The target is a nucleotidyltransferase from Actinomycetota.

Target sequence: MAARPDLRSIVERNRMEILDLVRRHRGRSIAVFGSVARGEATLDSDIDFLVEFESSTSLLDLVHLEAALAELLGVDVDVVSEGALLDRDAEIRNDAIKL

Starting binder sequence: SLYRRGSALLEAVTRDVAIYKAALDSGKTPLAELKRMKAEAMDQFDALEDVIDRMPKGSPLQAQLMEISAELLPVYRQLRKEVIRLQ

Structure prediction before any mutation:
Amino acid sequence: MAARPDLRSIVERNRMEILDLVRRHRGRSIAVFGSVARGEATLDSDIDFLVEFESSTSLLDLVHLEAALAELLGVDVDVVSEGALLDRDAEIRNDAIKL
Amino acid sequence: SLYRRGSALLEAVTRDVAIYKAALDSGKTPLAELKRMKAEAMDQFDALEDVIDRMPKGSPLQAQLMEISAELLPVYRQLRKEVIRLQ
């Protein structure tokens, strides 16, 4: 049985493919945040991505990007739009690690 | 008409959200069926966005379609999570 890779290494191995998906879905940038960014992730954790979308994007762009990332990475993924962050969420921006 | 299409879509997605939740709650839905439901949910997002974009802003039906889209998203995420777990 193969050892399970950690989530940070999964993201790094797929860096170029992730960036390509972001651009194809009108994203300007992508960062990890949450437990992966803090080095606290387990293999049961979701990978949380913060994405800055172009102003013309829609819920569909987010849904499609999220679906594509989950398929690429083979783990649960949540995408949060940077434009949707509230004032109370400012720490997400500060903790995020840009790819 | 756009109104009739939007009203029919609201009814269909509301029904399907309930069906997807029940399938997830059962814990016994086969992988192939979960994959089909996941694909259907994505098609529903496409249809919802098309109708929402064409409707007058602030209309009651547009608001209802936006609300059901927001309800569909966590259900779609759960379907995706379960498909990943079972693959």

All structures and binding outcomes here are computed predictions, not measurements.

Round 1. What happens on swapping the binder's valine 13 to isoleucine and glutamate 49 to glutamine?

Result: The variant ranks far better and becomes the working design. On helix 2, Glu49 hydrogen-bonds to target Ser58 and rests against Leu60; Gln49 packs against both. Binder Arg80 also gains a salt bridge to target Asp78, while position 13, on helix 1, has no steady target contact. Shedding a negative charge may suit this acidic site, but neither swap is tested alone.

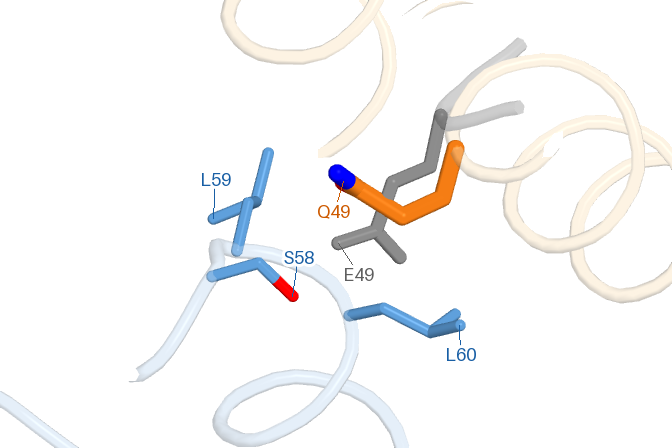
Glutamate 49 to glutamine, with the old side chain gray, the new one orange, and target Ser58, Leu59 and Leu60 blue. Each close-up shows one of several predicted models, with close polar atoms joined by dashes; only those that persist from model to model count as bonds in the text.

Round 2. How does the binder fare with tyrosine 3 to glutamate, arginine 4 to alanine, glycine 58 to serine and glutamine 62 to arginine?

Result: It ranks worse, and the working design stays. These positions, in helix 1, a loop and helix 3, make no lasting target contact before or after. Binder Phe45 gains packing against target Leu59, so the contacts do not explain the decline.

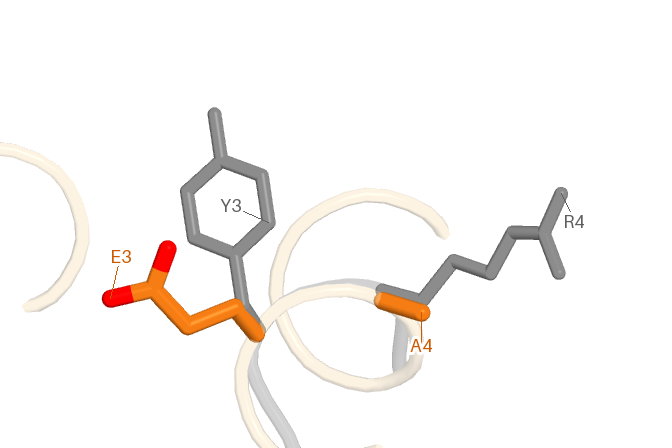
Tyrosine 3 to glutamate and arginine 4 to alanine, with no target residue near enough to draw.

Round 3. What comes of tyrosine 76 to glutamine, arginine 77 to phenylalanine, arginine 80 to leucine and isoleucine 84 to lysine, all on binder helix 3?

Result: The variant is far inferior by the score and is dropped. In the working design, both arginines form salt bridges with target Glu66 and Asp78, and Arg80 also reaches Asp76. The variant cannot be placed reliably, plausibly because hydrophobic side chains cannot pair with those carboxylates.

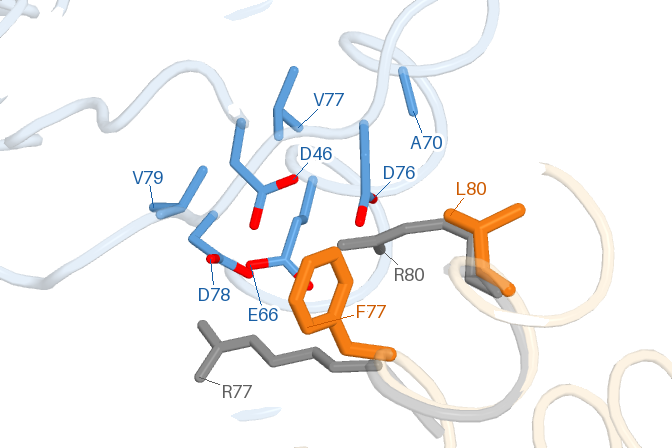
Arginine 77 to phenylalanine and arginine 80 to leucine, overlaid on the earlier pose near target Glu66, Asp76 and Asp78.

Round 4. What if the binder takes methionine 42 to glutamine, aspartate 46 to glutamine, glutamine 49 to methionine and arginine 80 to lysine?

Result: It is predicted to bind far more weakly, and its position is uncertain. Met42 ordinarily covers target Val63, and binder Asp46 hydrogen-bonds to target His64. Lysine keeps the charge of Arg80 but lacks the branched tip that can engage several partners. Any of these changes could contribute.

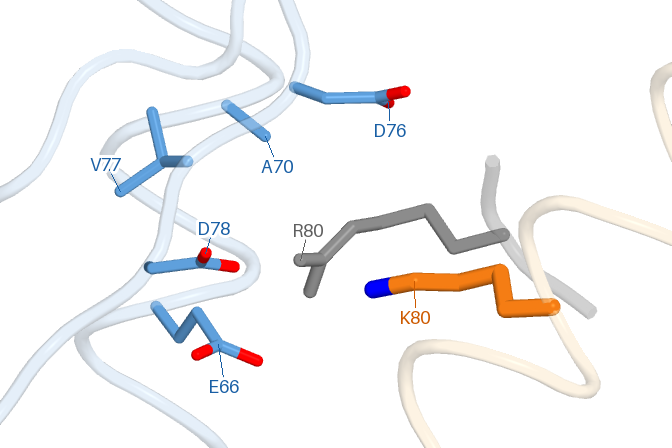
Arginine 80 to lysine, beside target Glu66, Asp76, Val77 and Asp78.

Round 5. What is the effect of valine 51 to threonine, glycine 58 to serine, alanine 70 to glutamate and valine 75 to alanine in the binder?

Result: The modelled interface deteriorates. Of these residues only Ala70 grazes the target, at Leu59, and Glu70 loses that touch, although binder Phe45 picks up the same leucine. Replacing the valines might loosen the binder's own packing, but the contacts leave the cause open.

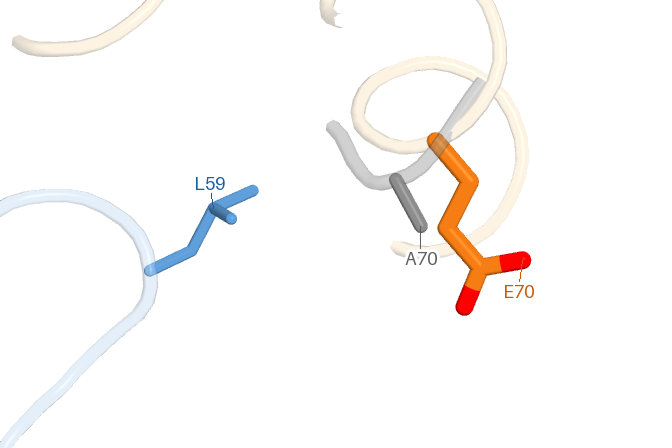
Alanine 70 to glutamate, beside target Leu59.

Round 6. Where do glutamine 49 to tyrosine, arginine 77 to threonine, lysine 81 to tyrosine and isoleucine 84 to alanine leave the binder?

Result: It ranks far worse, with no dependable model of the complex. The swaps remove the charges that link Arg77 to target Glu66 and Asp78, and Lys81 to target Asp46. They also shorten Ile84, which lies against target Asp76. A poorer match to this acidic patch is a likely cause.

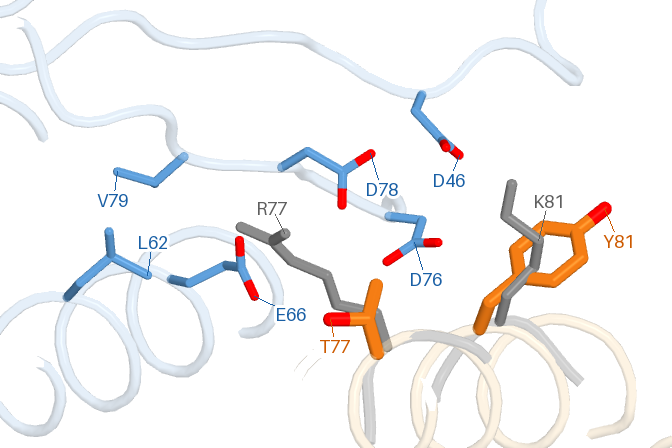
Arginine 77 to threonine and lysine 81 to tyrosine, overlaid on the earlier pose near target Asp46, Glu66, Asp76 and Asp78.

Round 7. What follows from changing the binder's aspartate 46 to asparagine and arginine 80 to glycine?

Result: The pair is inferior by the score. Asn46 keeps the hydrogen bond to target His64. Gly80 gives up the salt bridges to target Glu66, Asp76 and Asp78 and a hydrogen bond to the Val77 backbone. That loss probably outweighs a new bridge from binder Lys81 to target Asp78.

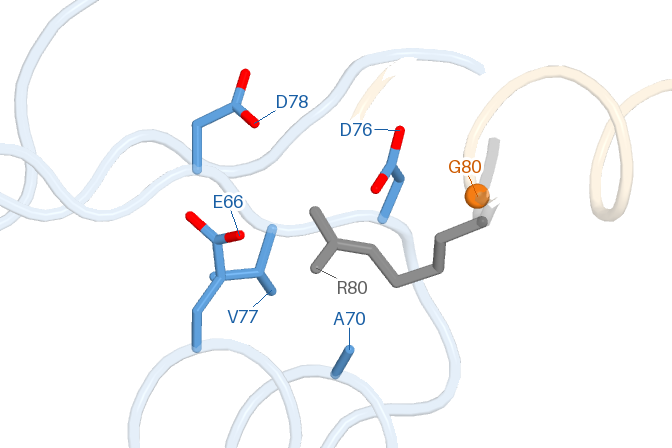
Arginine 80 to glycine, beside target Glu66, Asp76, Val77 and Asp78.

Round 8. How does the binder respond to phenylalanine 45 to glutamate, aspartate 46 to alanine, leucine 73 to arginine and isoleucine 84 to leucine?

Result: Predicted binding is far weaker, and no clear docking emerges. Before the swaps, Phe45 sits on target Val63, and Leu73 lightly brushes Leu59, Leu62, Val63 and Glu66. Charged groups probably suit this mostly hydrophobic surface poorly, and alanine cannot keep the hydrogen bond to target His64.

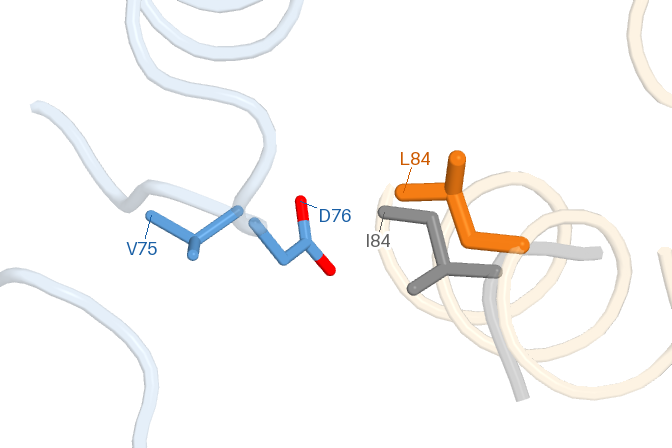
Isoleucine 84 to leucine, beside target Val75 and Asp76.

Round 9. What about the binder's alanine 70 to serine and lysine 81 to tyrosine?

Result: The modelled interface deteriorates sharply. Ser70 skims target Leu59 much as alanine does. Tyr81 leans on target Asp76 but loses the lysine's salt bridge to target Asp46, which suggests that packing is a poor substitute for charge here.

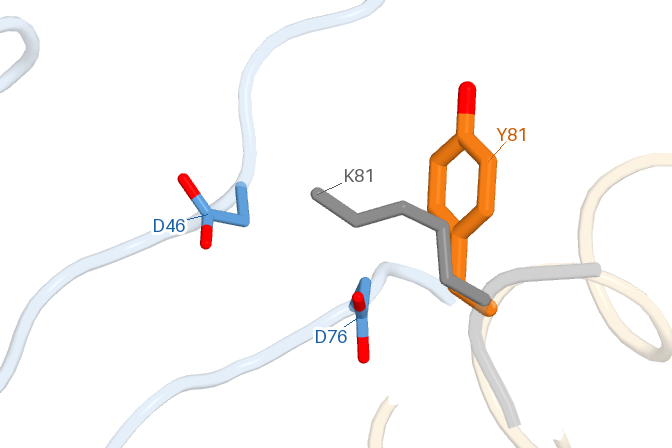
Lysine 81 to tyrosine, beside target Asp46 and Asp76.

Round 10. What do arginine 77 to histidine and isoleucine 84 to histidine do to the binder?

Result: It ranks far worse, and its placement is unresolved. Histidine is shorter than arginine and mostly neutral, so it is unlikely to reproduce the bridges to target Glu66 and Asp78. Its polar ring may also fit against target Asp76 less well than Ile84 does.

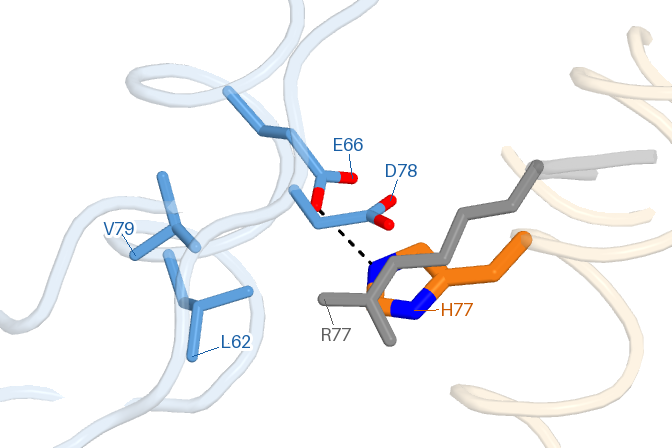
Arginine 77 to histidine, beside target Leu62, Glu66, Asp78 and Val79.

Round 11. How does a binder with tyrosine 20 to phenylalanine, methionine 37 to arginine, glutamine 49 to asparagine and lysine 81 to arginine compare?

Result: It ranks about the same, so the working design stays. Arg81 keeps the bridge to target Asp46 and adds Asp76, while Asn49 lets go of target Ser58 and Leu60. Positions 20 and 37 remain off the interface. Binder Phe45 and Leu73 gain hydrophobic packing, but Arg77 loses contacts, including its bridge to target Asp78. The gains and losses may cancel.

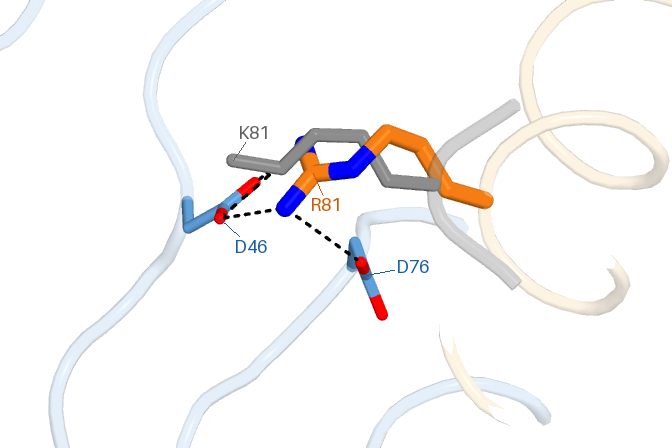
Lysine 81 to arginine, beside target Asp46 and Asp76.

Round 12. What happens with the binder's phenylalanine 45 to arginine and isoleucine 84 to valine?

Result: By the score this variant is far inferior, and it has no trustworthy bound arrangement. Arginine puts a charge where an aromatic ring covers target Val63, and valine trims the side chain touching target Asp76. The first seems more disruptive, though their effects are not separated.

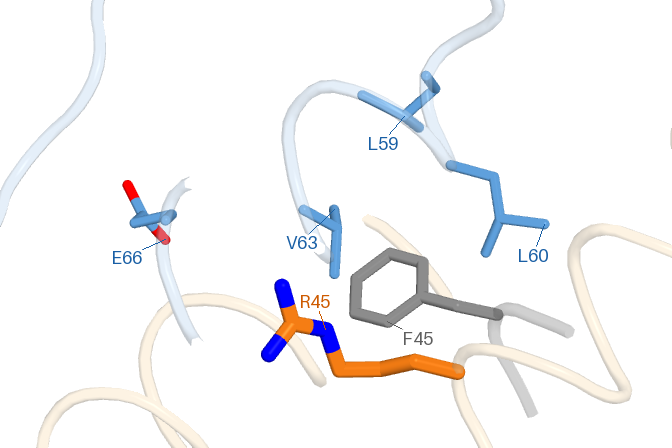
Phenylalanine 45 to arginine, beside target Leu59, Leu60, Val63 and Glu66.

Round 13. What comes of leucine 73 to valine and isoleucine 84 to asparagine on binder helix 3?

Result: The design is predicted to bind far more weakly. Val73 packs against target Leu59, Asn84 trades packing for a hydrogen bond to target Asp76, and binder Tyr76 meets target Val63. However, the bridges from Arg77 to target Asp78 and from Arg80 to target Asp76 disappear. The new contacts apparently do not make up for the old.

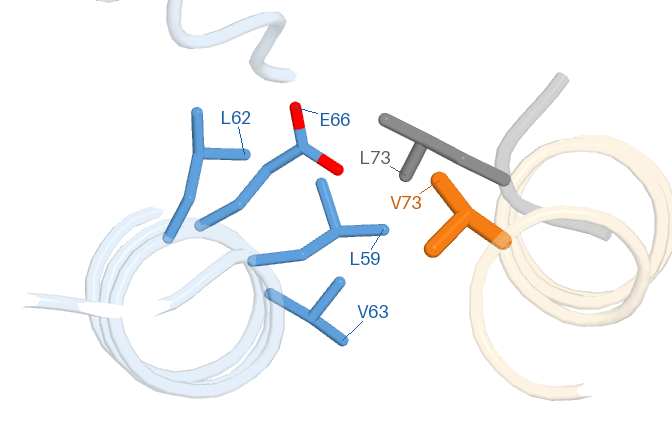
Leucine 73 to valine, beside target Leu59, Leu62, Val63 and Glu66.

Round 14. What if the binder carries aspartate 46 to leucine, glutamine 49 to arginine, leucine 73 to tyrosine and isoleucine 84 to valine?

Result: It ranks far worse, and the model is too uncertain to show new contacts. Leucine cannot hydrogen-bond to target His64, and valine offers target Asp76 less surface. The larger Arg49 and Tyr73 may also crowd the target around Leu60 and Val63.

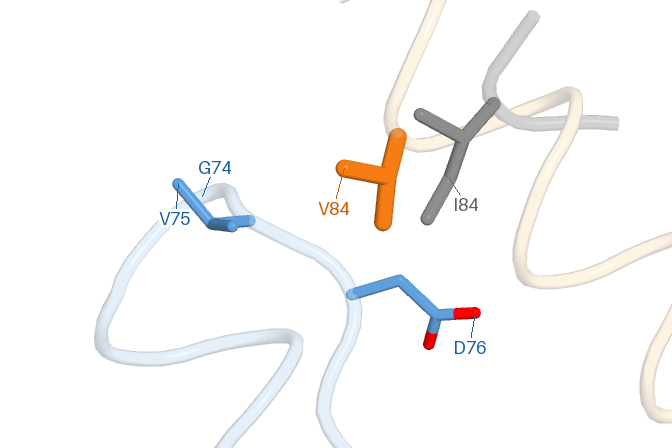
Isoleucine 84 to valine, beside target Gly74, Val75 and Asp76.

Round 15. How do serine 69 to tyrosine and lysine 81 to glycine play out on binder helix 3?

Result: The modelled interface deteriorates greatly. Where Ser69 only grazes target Leu59, Tyr69 packs against it and hydrogen-bonds to the backbone of Leu59 and Leu60. Yet Gly81 loses the bridge to target Asp46, and binder Arg77 stops packing against target Glu66. As in round 9, the missing positive charge is a plausible cause.

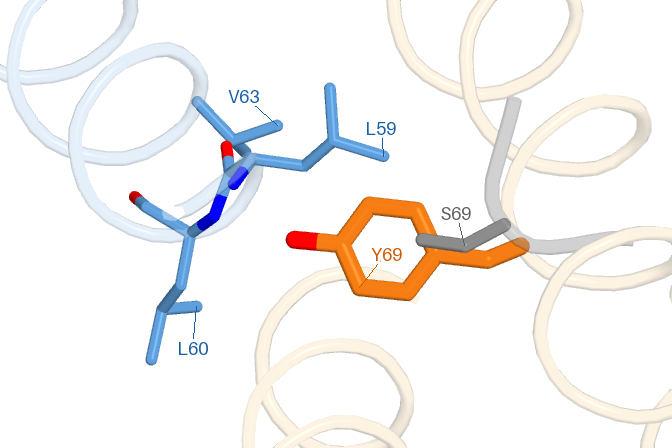
Serine 69 to tyrosine, beside target Leu59, Leu60 and Val63.

Round 16. What is the effect of the binder's serine 69 to valine and alanine 70 to tyrosine?

Result: The variant ranks worse. Val69 turns a faint touch on target Leu59 into packing, while Tyr70 loses the alanine's light contact with it. Extra bulk at this edge seems to offer no net benefit.

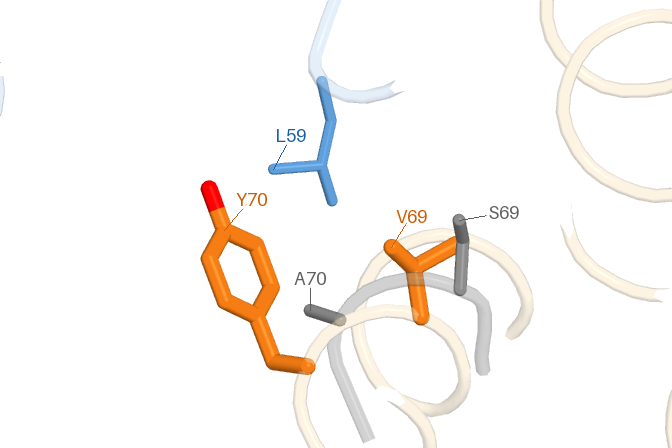
Serine 69 to valine and alanine 70 to tyrosine, beside target Leu59.

Round 17. Where do arginine 5 to glutamate, glycine 6 to alanine, lysine 28 to arginine and proline 74 to alanine leave the binder?

Result: It is superior by the score and becomes the working design. None of these positions holds a steady target contact before or after. Elsewhere, binder Phe45 gains target Leu59 and Leu60, and Leu73 settles on target Val63. Arg77 keeps its bridge to target Glu66 but loses its packing there and its links to Asp78 and the Val79 backbone.

The same shifts accompany an unchanged ranking in round 11, so they do not clearly explain the gain. Alanine favors a helix more than glycine or proline does, so Ala6 and Ala74 may steady helices 1 and 3, though no single swap can be credited.

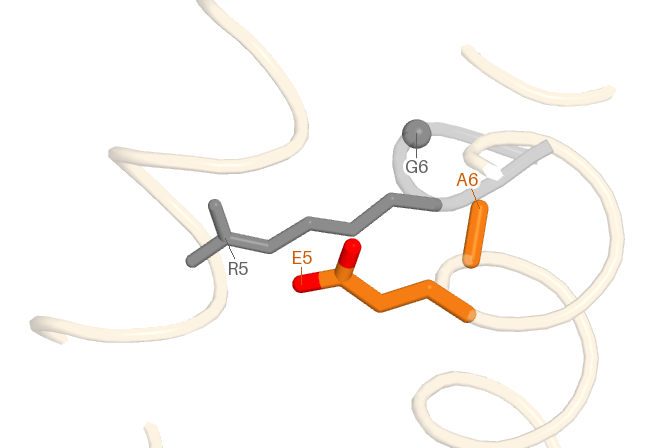
Arginine 5 to glutamate and glycine 6 to alanine, with no target residue near enough to draw.

Round 18. How does the binder fare with tyrosine 76 to isoleucine, arginine 77 to histidine, arginine 80 to serine and lysine 81 to histidine?

Result: It ranks far worse than the new working design and cannot be docked with confidence. The swaps remove the basic side chains that bridge to target Glu66, Asp76 and Asp46, probably leaving those acids without partners.

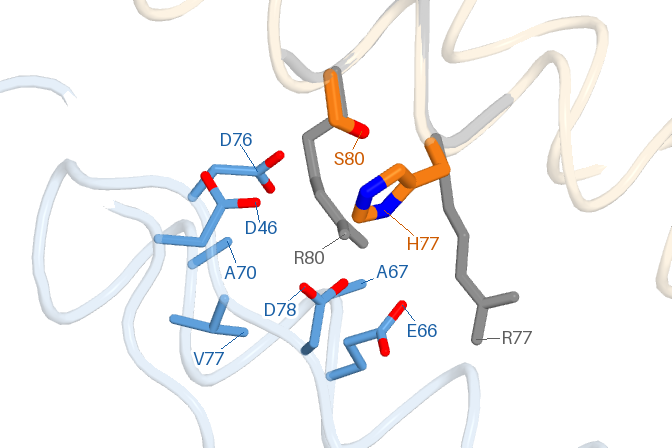
Arginine 80 to serine and arginine 77 to histidine, overlaid on the earlier pose near target Glu66, Asp76, Val77 and Asp78.

Round 19. What follows from glutamine 49 to arginine, leucine 73 to phenylalanine, arginine 80 to glutamate and isoleucine 84 to methionine in the binder?

Result: Binding is predicted to be far weaker, with no reliable placement. Glu80 puts a negative charge where arginine pairs with target Glu66 and Asp76, so repulsion is likely. The other swaps may disturb packing against target Leu60, Val63 and Val75.

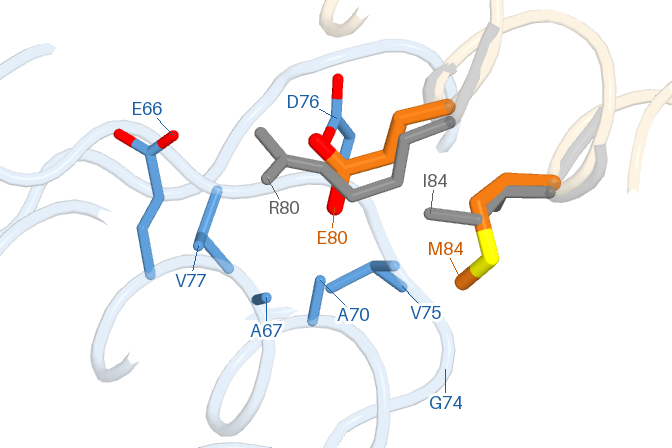
Arginine 80 to glutamate and isoleucine 84 to methionine, overlaid on the earlier pose near target Glu66, Val75, Asp76 and Val77.

The best design overall comes from round 17 and ranks far better than the start. It carries valine 13 to isoleucine and glutamate 49 to glutamine from round 1, plus arginine 5 to glutamate, glycine 6 to alanine, lysine 28 to arginine and proline 74 to alanine. Its interface is modelled with confidence.

Final binder sequence: SLYREASALLEAITRDVAIYKAALDSGRTPLAELKRMKAEAMDQFDALQDVIDRMPKGSPLQAQLMEISAELLAVYRQLRKEVIRLQ

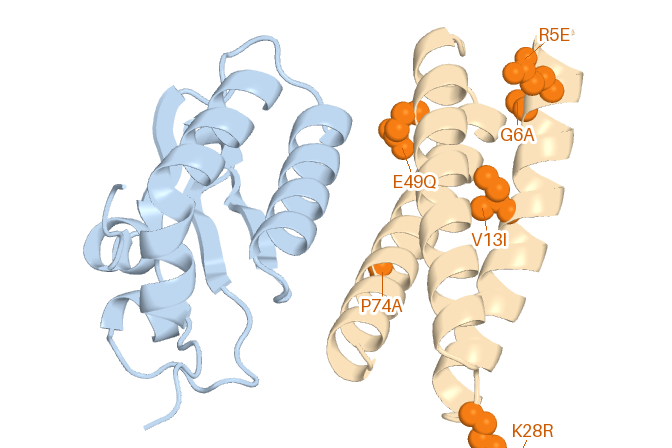
The final complex, with the target pale blue, the binder pale orange and side chains that differ from the start as orange spheres.

Against this target, the predictions favor long, positively charged side chains along helix 3. Binder Arg77 pairs with target Glu66, Arg80 with target Glu66, Asp76 and the Val77 backbone, and Lys81 with target Asp46. Arginine also appears acceptable at position 81.

They also favor hydrophobic cover for target Leu59, Leu60 and Val63, supplied by binder Met42, Phe45 and Leu73, with Ile84 against target Val75 and Asp76. Alongside these, binder Asp46 offers a hydrogen bond to target His64, and neutral Gln49 rests on target Leu60. Helix-friendly residues away from the interface may help too.

The predictions disfavor removing or reversing the positive charges at binder positions 77, 80 and 81, putting charge on the hydrophobic patch, replacing Ile84, or adding bulk at positions 69 and 70. Because every round combines swaps, these preferences are inferred from patterns across the variants.